The target was a DUF6978 family protein from Veillonellaceae.

Target sequence: MDEETIDITAILNEEKRFVDDHAEFPSLHEAIKLSGIGQVTQYEYLIDINRKYCQLNRITYHQRVFTNTTIIRFDSDTKPHQNPDGKKIDGTHIHVYRHGFGDSWAYELNDPVLRRIWPGFDFSALTQGDLVNKFYTFASLCNFSNQVMFEVPIDISG

Its binding site combined strands and loops, including the stretch from Tyr53 to Arg58, the area around Arg73, and the segment from Lys79 to Gly86. A 64-residue minibinder engaged this site through helices 1, 2 and 4 and an acidic loop.

Starting design: DPWLEYYKDPENRAMYEVAKERARRFLRARGYSDAEVEAFLADPENDVEDDDVEGYFRYWLRRQ

This is the structural model for those sequences.
């Protein structure tokens, strides 16, 4: 499936369910991948939780479809991101699929574009709580209807 | 600057150099010139660990 045939509205909005409901949350400098199934399309979605960064607080939550097509990526505590138009987006931000640009466009959490796509979603919640709670908020943004019970590593629990 | 505090720890600086080397190898394997890659890595404002570092690099190049 190439980007020109993607029905992004259907993919963003459909209910998804995690295949496995238990996992181990990644330790510092590790990453995990979770699988989800779209309840209307039966597409397989991949959800990455990536802590493979040199910064202790940095994390990425990443929803992909069709193996490698990024739909939503949440980056926390990164260096500034430079958008394709040259504008810099500081710190914590969200990438949303944009036809012709893949995941190169990032938005600050208070950007009106995000509110137009998800008119009721509280994006400030992505910065609240521990890393597991932030992931549950991200999964809600992606419209996952079930939850994963995580075993948490010491650096999160402690 | 939280990044300045982070790099006071020599182990954290060493990990950052590993991250830069990983990005260097990845971008060079994709055929980008050594000069462009080194300029990218030398700019501390560039996020060499972006999950789509090639996309980020391509748009950064267009603006140089």
């Amino acid at each position: 499936m190439d980007e020109e045939t993607i029905d992004i509205t259907a993919i963003l909005n459909e209910e998804k369910r995690f295949v496995d409901d238990h996992a181990e949350f990644p330790s510092l400098h590790e990453a995990i991948k979770l699988s989800g199934i779209g309840q209307v399309t039966q597409y397989e979605y991949l959800i990455d939780i990536n802590r493979k960064y040199c910064q202790l607080n940095r994390i990425t939550y990443h929803q992909r479809v069709f193996t490698n097509t990024t739909i939503i990526r949440f980056d926390s505590d990164t260096k500034p991101h430079q958008n394709p138009d040259g504008k810099k987006i500081d710190g914590t931000h969200i990438h949303v699929y944009r036809h012709g640009f893949g995941d190169s466009w990032a938005y600050e959490l208070n950007d009106p574009v995000l509110r137009r796509i998800w008119p009721g979603f509280d994006f400030s919640a992505l910065t609240q709580g521990d890393l597991v709670n932030k992931f549950y908020t991200f999964a809600s943004l992606c419209n996952f209807s079930n939850q994963v019970m995580f075993e948490v590593p010491i650096d999160i629990s402690g | 600057d939280p990044w300045l505090e982070y790099y006071k720890d020599p182990e954290n600086r060493a990990m950052y150099e590993v991250a830069k080397e990983r990005a260097r190898r990845f971008l060079r394997a994709r055929g980008y010139s050594d000069a462009e890659v080194e300029a990218f890595l030398a700019d501390p404002e560039n996020d060499v660990e972006d999950d789509d570092v090639e996309g980020y690099f391509r748009y950064w190049l267009r603006r140089q």

All structures and outcomes described here were predicted computationally, and none was checked by experiment. Each trial introduced mutations into the best binder so far, termed the parent, and was compared with it.

## Trial 1: Position 49

E49Y ranked worse than the starting design. In the binder's loop, Glu49 had rested against target Tyr53 and hydrogen-bonded to the Cys54 backbone, while its own backbone bonded to Arg58. The variant could not be placed reliably, perhaps because a rigid ring cannot reproduce glutamate's bonding geometry.

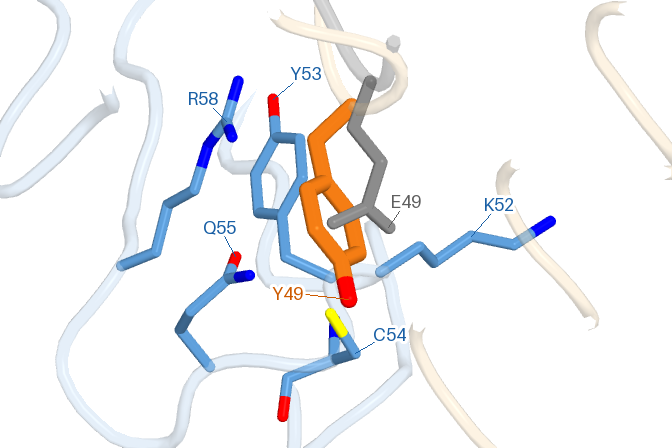
E49Y overlaid on the parent's pose near Tyr53, Cys54 and Arg58, with the old side chain gray, the new one orange and target residues blue. Each close-up shows one of several predicted models, with close polar atoms joined by dashes; the text goes by what most predictions agree on, which may be fewer bonds.

## Trial 2: Positions 47 and 49

D47A/E49L was predicted to be deleterious. Binder Asp47 had formed a salt bridge with target Arg58 and leaned on Lys79. Both loop carboxylates gave way to nonpolar groups and the binding mode became uncertain, though their contributions could not be separated.

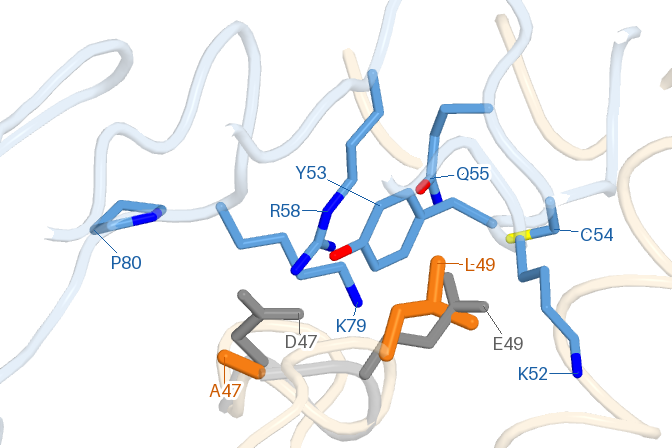
D47A/E49L overlaid on the parent's pose near target Cys54, Arg58 and Lys79.

## Trial 3: Positions 6, 59 and 63

Y6D/Y59R/R63H ranked far better and became the parent. In helix 1, Tyr6 had bonded to the backbone of target Cys54; Asp6 bonded to that of Leu56 instead, retaining contact with Gln55. In helix 4, Arg59 kept the tyrosine's contacts with target Pro84 and Ser104, gave up Phe101, and added a hydrogen bond to the Gln82 backbone. His63, like the arginine before it, lay against target Gln82 and Gly86, but bonded to the backbone at Pro84 and Gly86 rather than Asn83 and Pro84, losing the bond to Gln82.

Elsewhere, binder Tyr7 replaced Tyr16 as a hydrogen-bond partner of target Lys79. The new polar side chains may have suited the exposed target backbone better, but no single mutation could be credited.

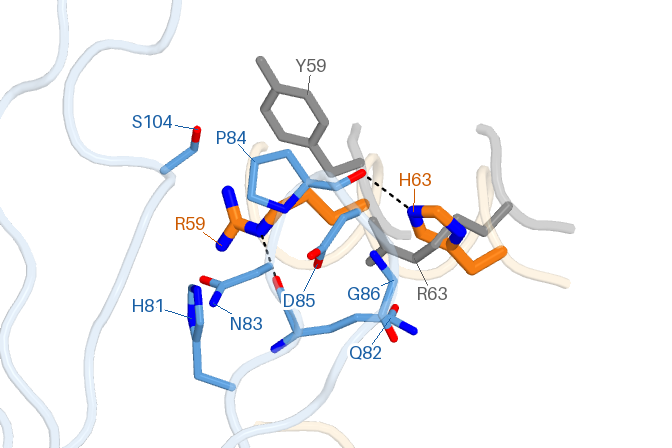
Y59R/R63H beside target Gln82, Pro84, Gly86 and Ser104.

## Trial 4: Position 7

Y7Q was predicted to be neutral, and the parent was kept. Tyr7, in helix 1, had touched target Cys54 and hydrogen-bonded to Lys79, whereas glutamine made no persistent contact. Those interactions therefore appeared dispensable.

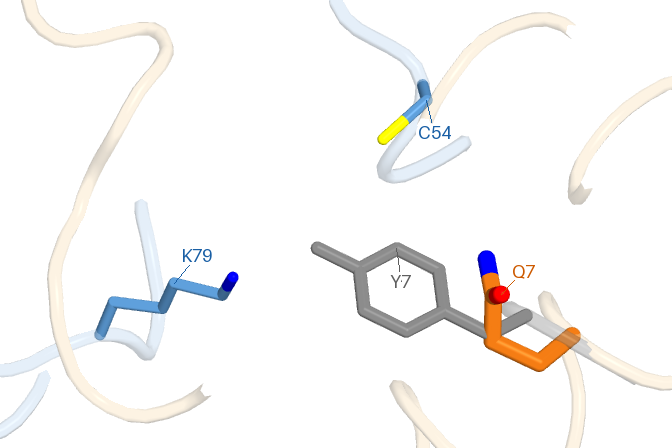
Y7Q near target Cys54 and Lys79.

## Trial 5: Positions 12 and 46

N12S/N46Y ranked far worse. Asn12 in helix 2 had lain against target Cys54, and Asn46 in the loop had only grazed Lys79. No dependable complex was predicted, a loss that these modest contacts did not explain.

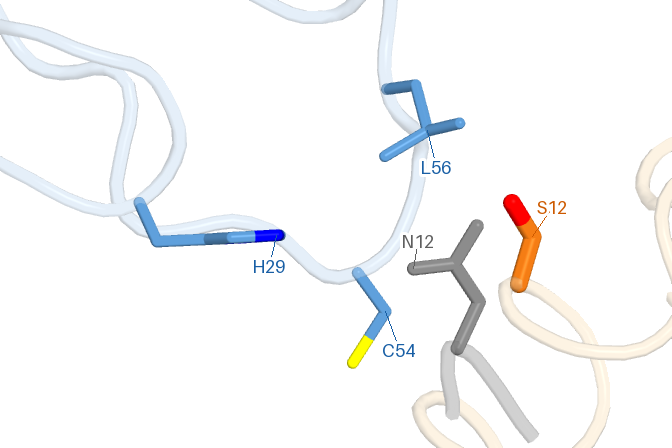
N12S near target His29, Cys54 and Leu56.

## Trial 6: Positions 47 and 56

D47E/Y56L proved strongly deleterious in the prediction, leaving the binder without a settled position. Glutamate preserved the charge of Asp47 but lengthened the side chain that paired with target Arg58. Leucine lacked the hydroxyl with which Tyr56, in helix 4, presumably bonded to the target's Pro80 backbone. Either change could have been responsible.

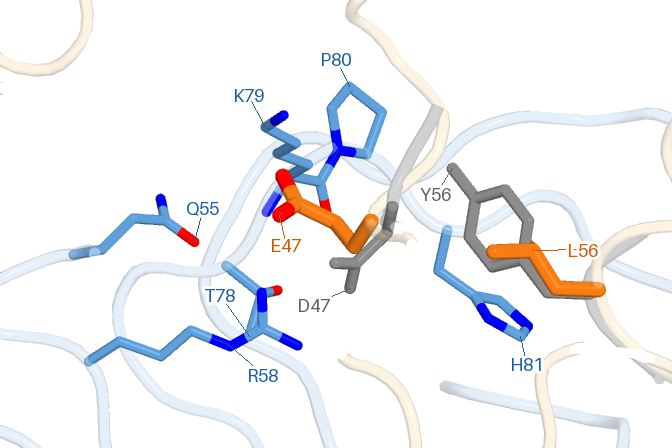
D47E/Y56L overlaid on the parent's pose near target Arg58, Lys79 and Pro80.

## Trial 7: Position 49

With E49I, the design ranked far worse, and its placement was unreliable. Isoleucine offered nonpolar surface for target Tyr53, but its side chain could not replace the hydrogen bond from Glu49 to the Cys54 backbone.

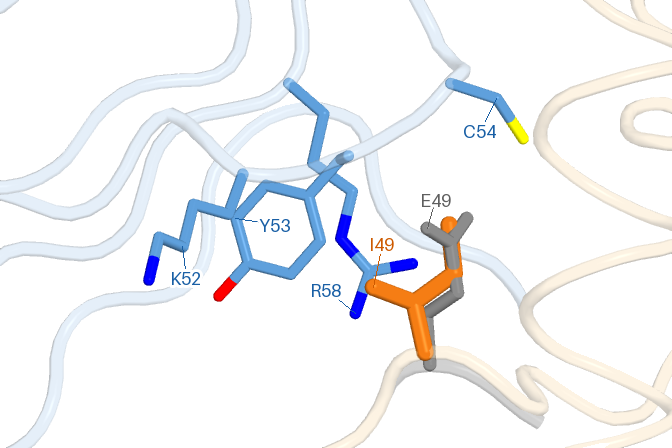
E49I overlaid on the parent's pose near target Tyr53 and Cys54.

## Trial 8: Position 51

D51W ranked better and was carried forward. Asp51, in the loop, had hydrogen-bonded to target Asn50 and Tyr53 and touched Arg73. Tryptophan gave up those bonds and lay against His62, Arg64 and Arg73 on the target's strands. A broad aromatic ring can stack against histidine and arginine side chains, which plausibly outweighed the lost bonds. Binder Tyr7 also gained a hydrogen bond to target Gln55.

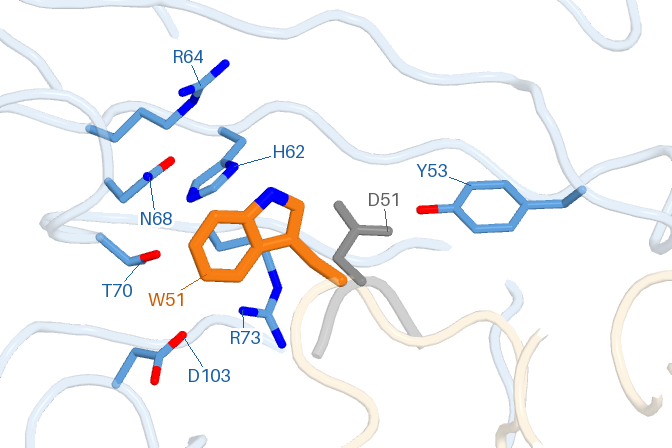
D51W among target Tyr53, His62, Arg64 and Arg73.

## Trial 9: Positions 6 and 47

A large deleterious effect was predicted for D6E/D47G, and no clear binding mode emerged. Glutamate lengthened the side chain that bonded to the target's Leu56 backbone. Glycine removed the salt bridge to target Arg58 and may also have loosened the binder's loop.

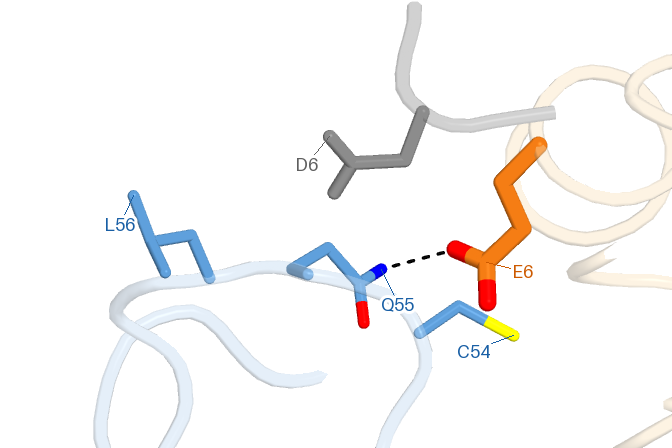
D6E near target Cys54, Gln55 and Leu56.

## Trial 10: Position 49

E49F ranked far worse. Like tyrosine earlier, phenylalanine left the complex poorly defined, suggesting that an aromatic neighbor for target Tyr53 was no substitute for glutamate's bond to the Cys54 backbone.

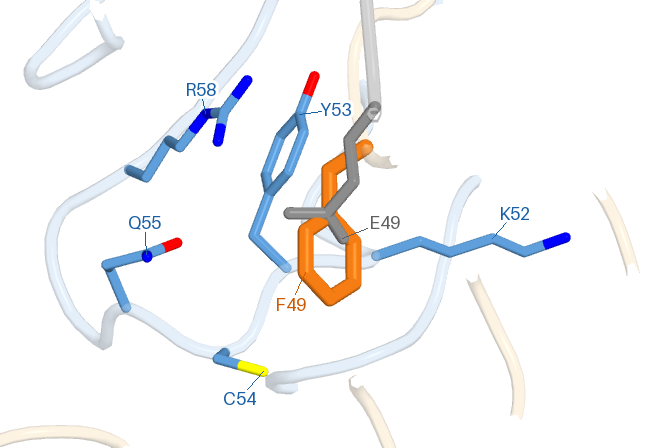
E49F near target Tyr53, Cys54 and Arg58.

## Trial 11: Position 15

M15F was predicted to be deleterious. Met15, in helix 2, had contacted target His29 and Cys54; phenylalanine kept both and also reached Lys52 and Tyr53. The added contacts did not account for the result, although flexible methionine may simply have fitted better.

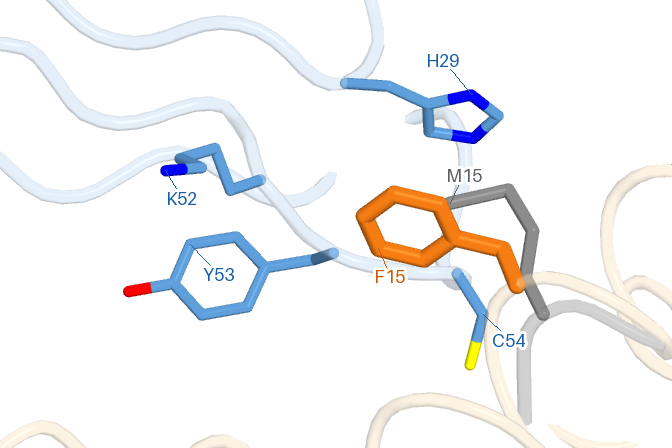
M15F against target His29, Lys52, Tyr53 and Cys54.

## Trial 12: Positions 12 and 15

The pair N12D/M15F ranked far worse and had no trustworthy placement. In this parent, binder Asn12 lay against target Leu56. Because M15F alone had been less damaging, a charge beside that leucine probably added to the penalty, at least in this combination.

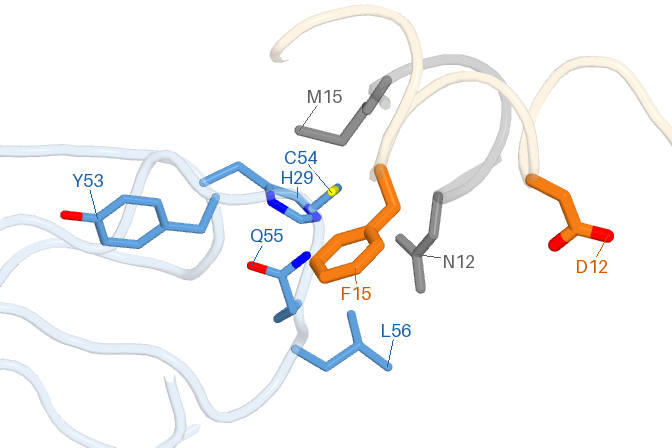
N12D/M15F overlaid on the parent's pose near target His29, Cys54 and Leu56.

## Trial 13: Positions 45 and 50

E45D/D50Y was predicted to be strongly deleterious. In the loop, the shorter Asp45 still touched target Pro80 but lost the salt bridge to Lys88. Tyr50 contacted target His81 and exchanged the salt bridge with Arg73 for a hydrogen bond. Losing these charge pairs seemingly cost more than was gained by removing Asp50 from beside the target's like-charged Asp75.

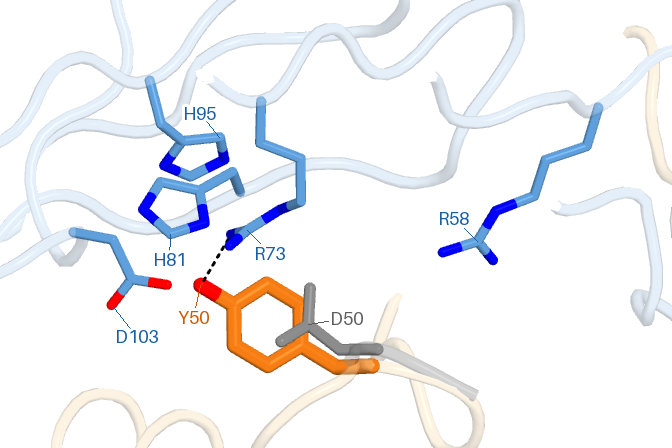
D50Y near target Arg73 and His81.

## Trial 14: Position 49

E49L, this time alone, ranked far worse, with no stable placement predicted. Leucine approximates glutamate in size, so the missing carboxylate, and with it the bond to target Cys54, was a likelier cause than bulk.

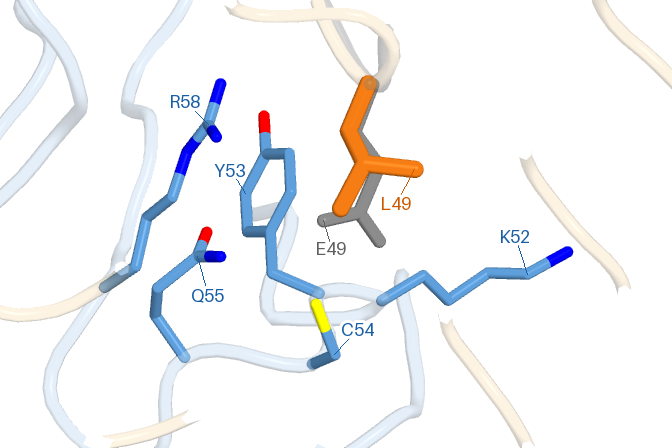
E49L overlaid on the parent's pose near target Tyr53 and Cys54.

## Trial 15: Position 60

For W60T, the prediction was strongly deleterious and the complex uncertain. Trp60, in helix 4, had only brushed target Gln82, so its interface contacts offered little explanation. The large ring may instead have supported the binder's own fold.

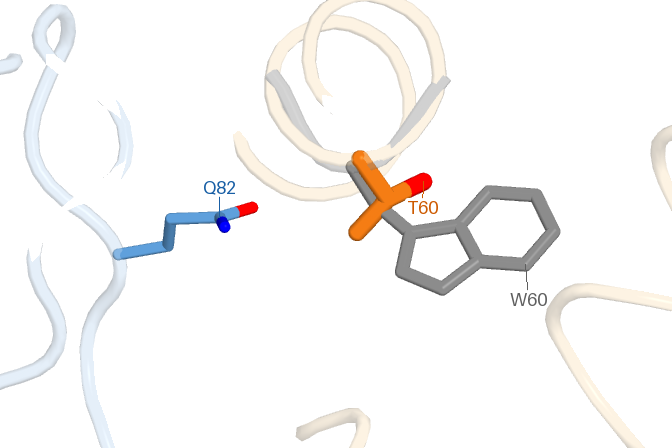
W60T overlaid on the parent's pose near target Gln82.

## Trial 16: Positions 46, 51 and 56

N46T/W51H/Y56F ranked far worse and yielded no convincing binding mode. Threonine replaced a loop residue whose backbone bonded to target Lys79, histidine offered a smaller ring to His62, Arg64 and Arg73, and phenylalanine lacked a hydroxyl for the Pro80 backbone. Any of these could have contributed.

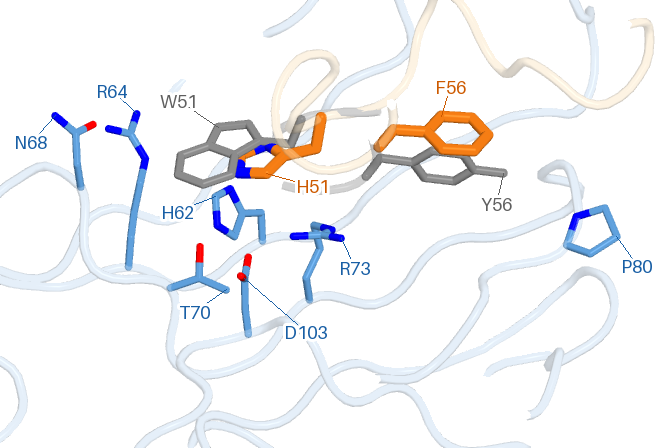
W51H/Y56F near target His62, Arg64, Arg73 and Pro80.

## Trial 17: Positions 3 and 45

W3F/E45Q was predicted to be beneficial and was retained. In helix 1, Trp3 had contacted target Lys79 and Pro80, whereas the smaller Phe3 settled against Gln55, Thr78 and Lys79. Gln45 stayed on target Pro80 without the salt bridge to Lys88, which was thus dispensable here. Binder Glu49 gained a hydrogen bond to target Gln55, while Met15 lost contact with Cys54. Neither mutation was tested alone.

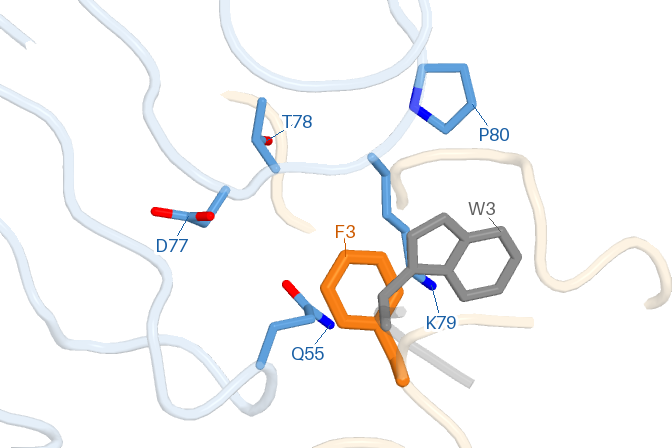
W3F near target Gln55, Thr78, Lys79 and Pro80.

## Requirements of the site

The best design carried W3F/Y6D/E45Q/D51W/Y59R/R63H. It ranked far better than the starting design, and its interface was predicted with confidence.

Final design: DPFLEDYKDPENRAMYEVAKERARRFLRARGYSDAEVEAFLADPQNDVEDWDVEGYFRRWLRHQ

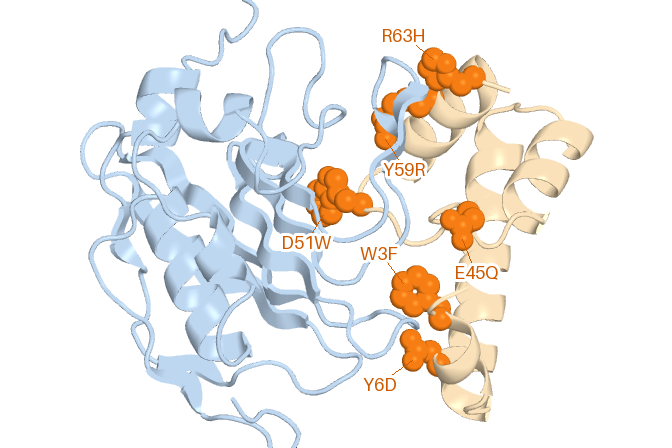
The final complex, with the target pale blue, the binder pale orange and side chains differing from the start as orange spheres.

The predictions favored an acidic binder loop bearing a large aromatic residue. The clearest evidence supported Glu49, bonded to the target's Cys54 backbone, and Trp51, lying against target His62, Arg64 and Arg73. Combined mutations also suggested keeping binder Asp47 and Asp50, paired with target Arg58 and Arg73 respectively.

On the helices, the models favored side chains able to bond to the target backbone: Asp6 to Leu56, Tyr56 to Pro80, Arg59 to Gln82, and His63 to Pro84 and Gly86. These were tested only in combination, as were binder Phe3 and Gln45 beside target Lys79 and Pro80. Binder position 7 tolerated glutamine. The predictions argued against aliphatic or aromatic residues at binder position 49, phenylalanine at 15 and threonine in place of Trp60, and, less directly, against replacing Asn12 or Asn46.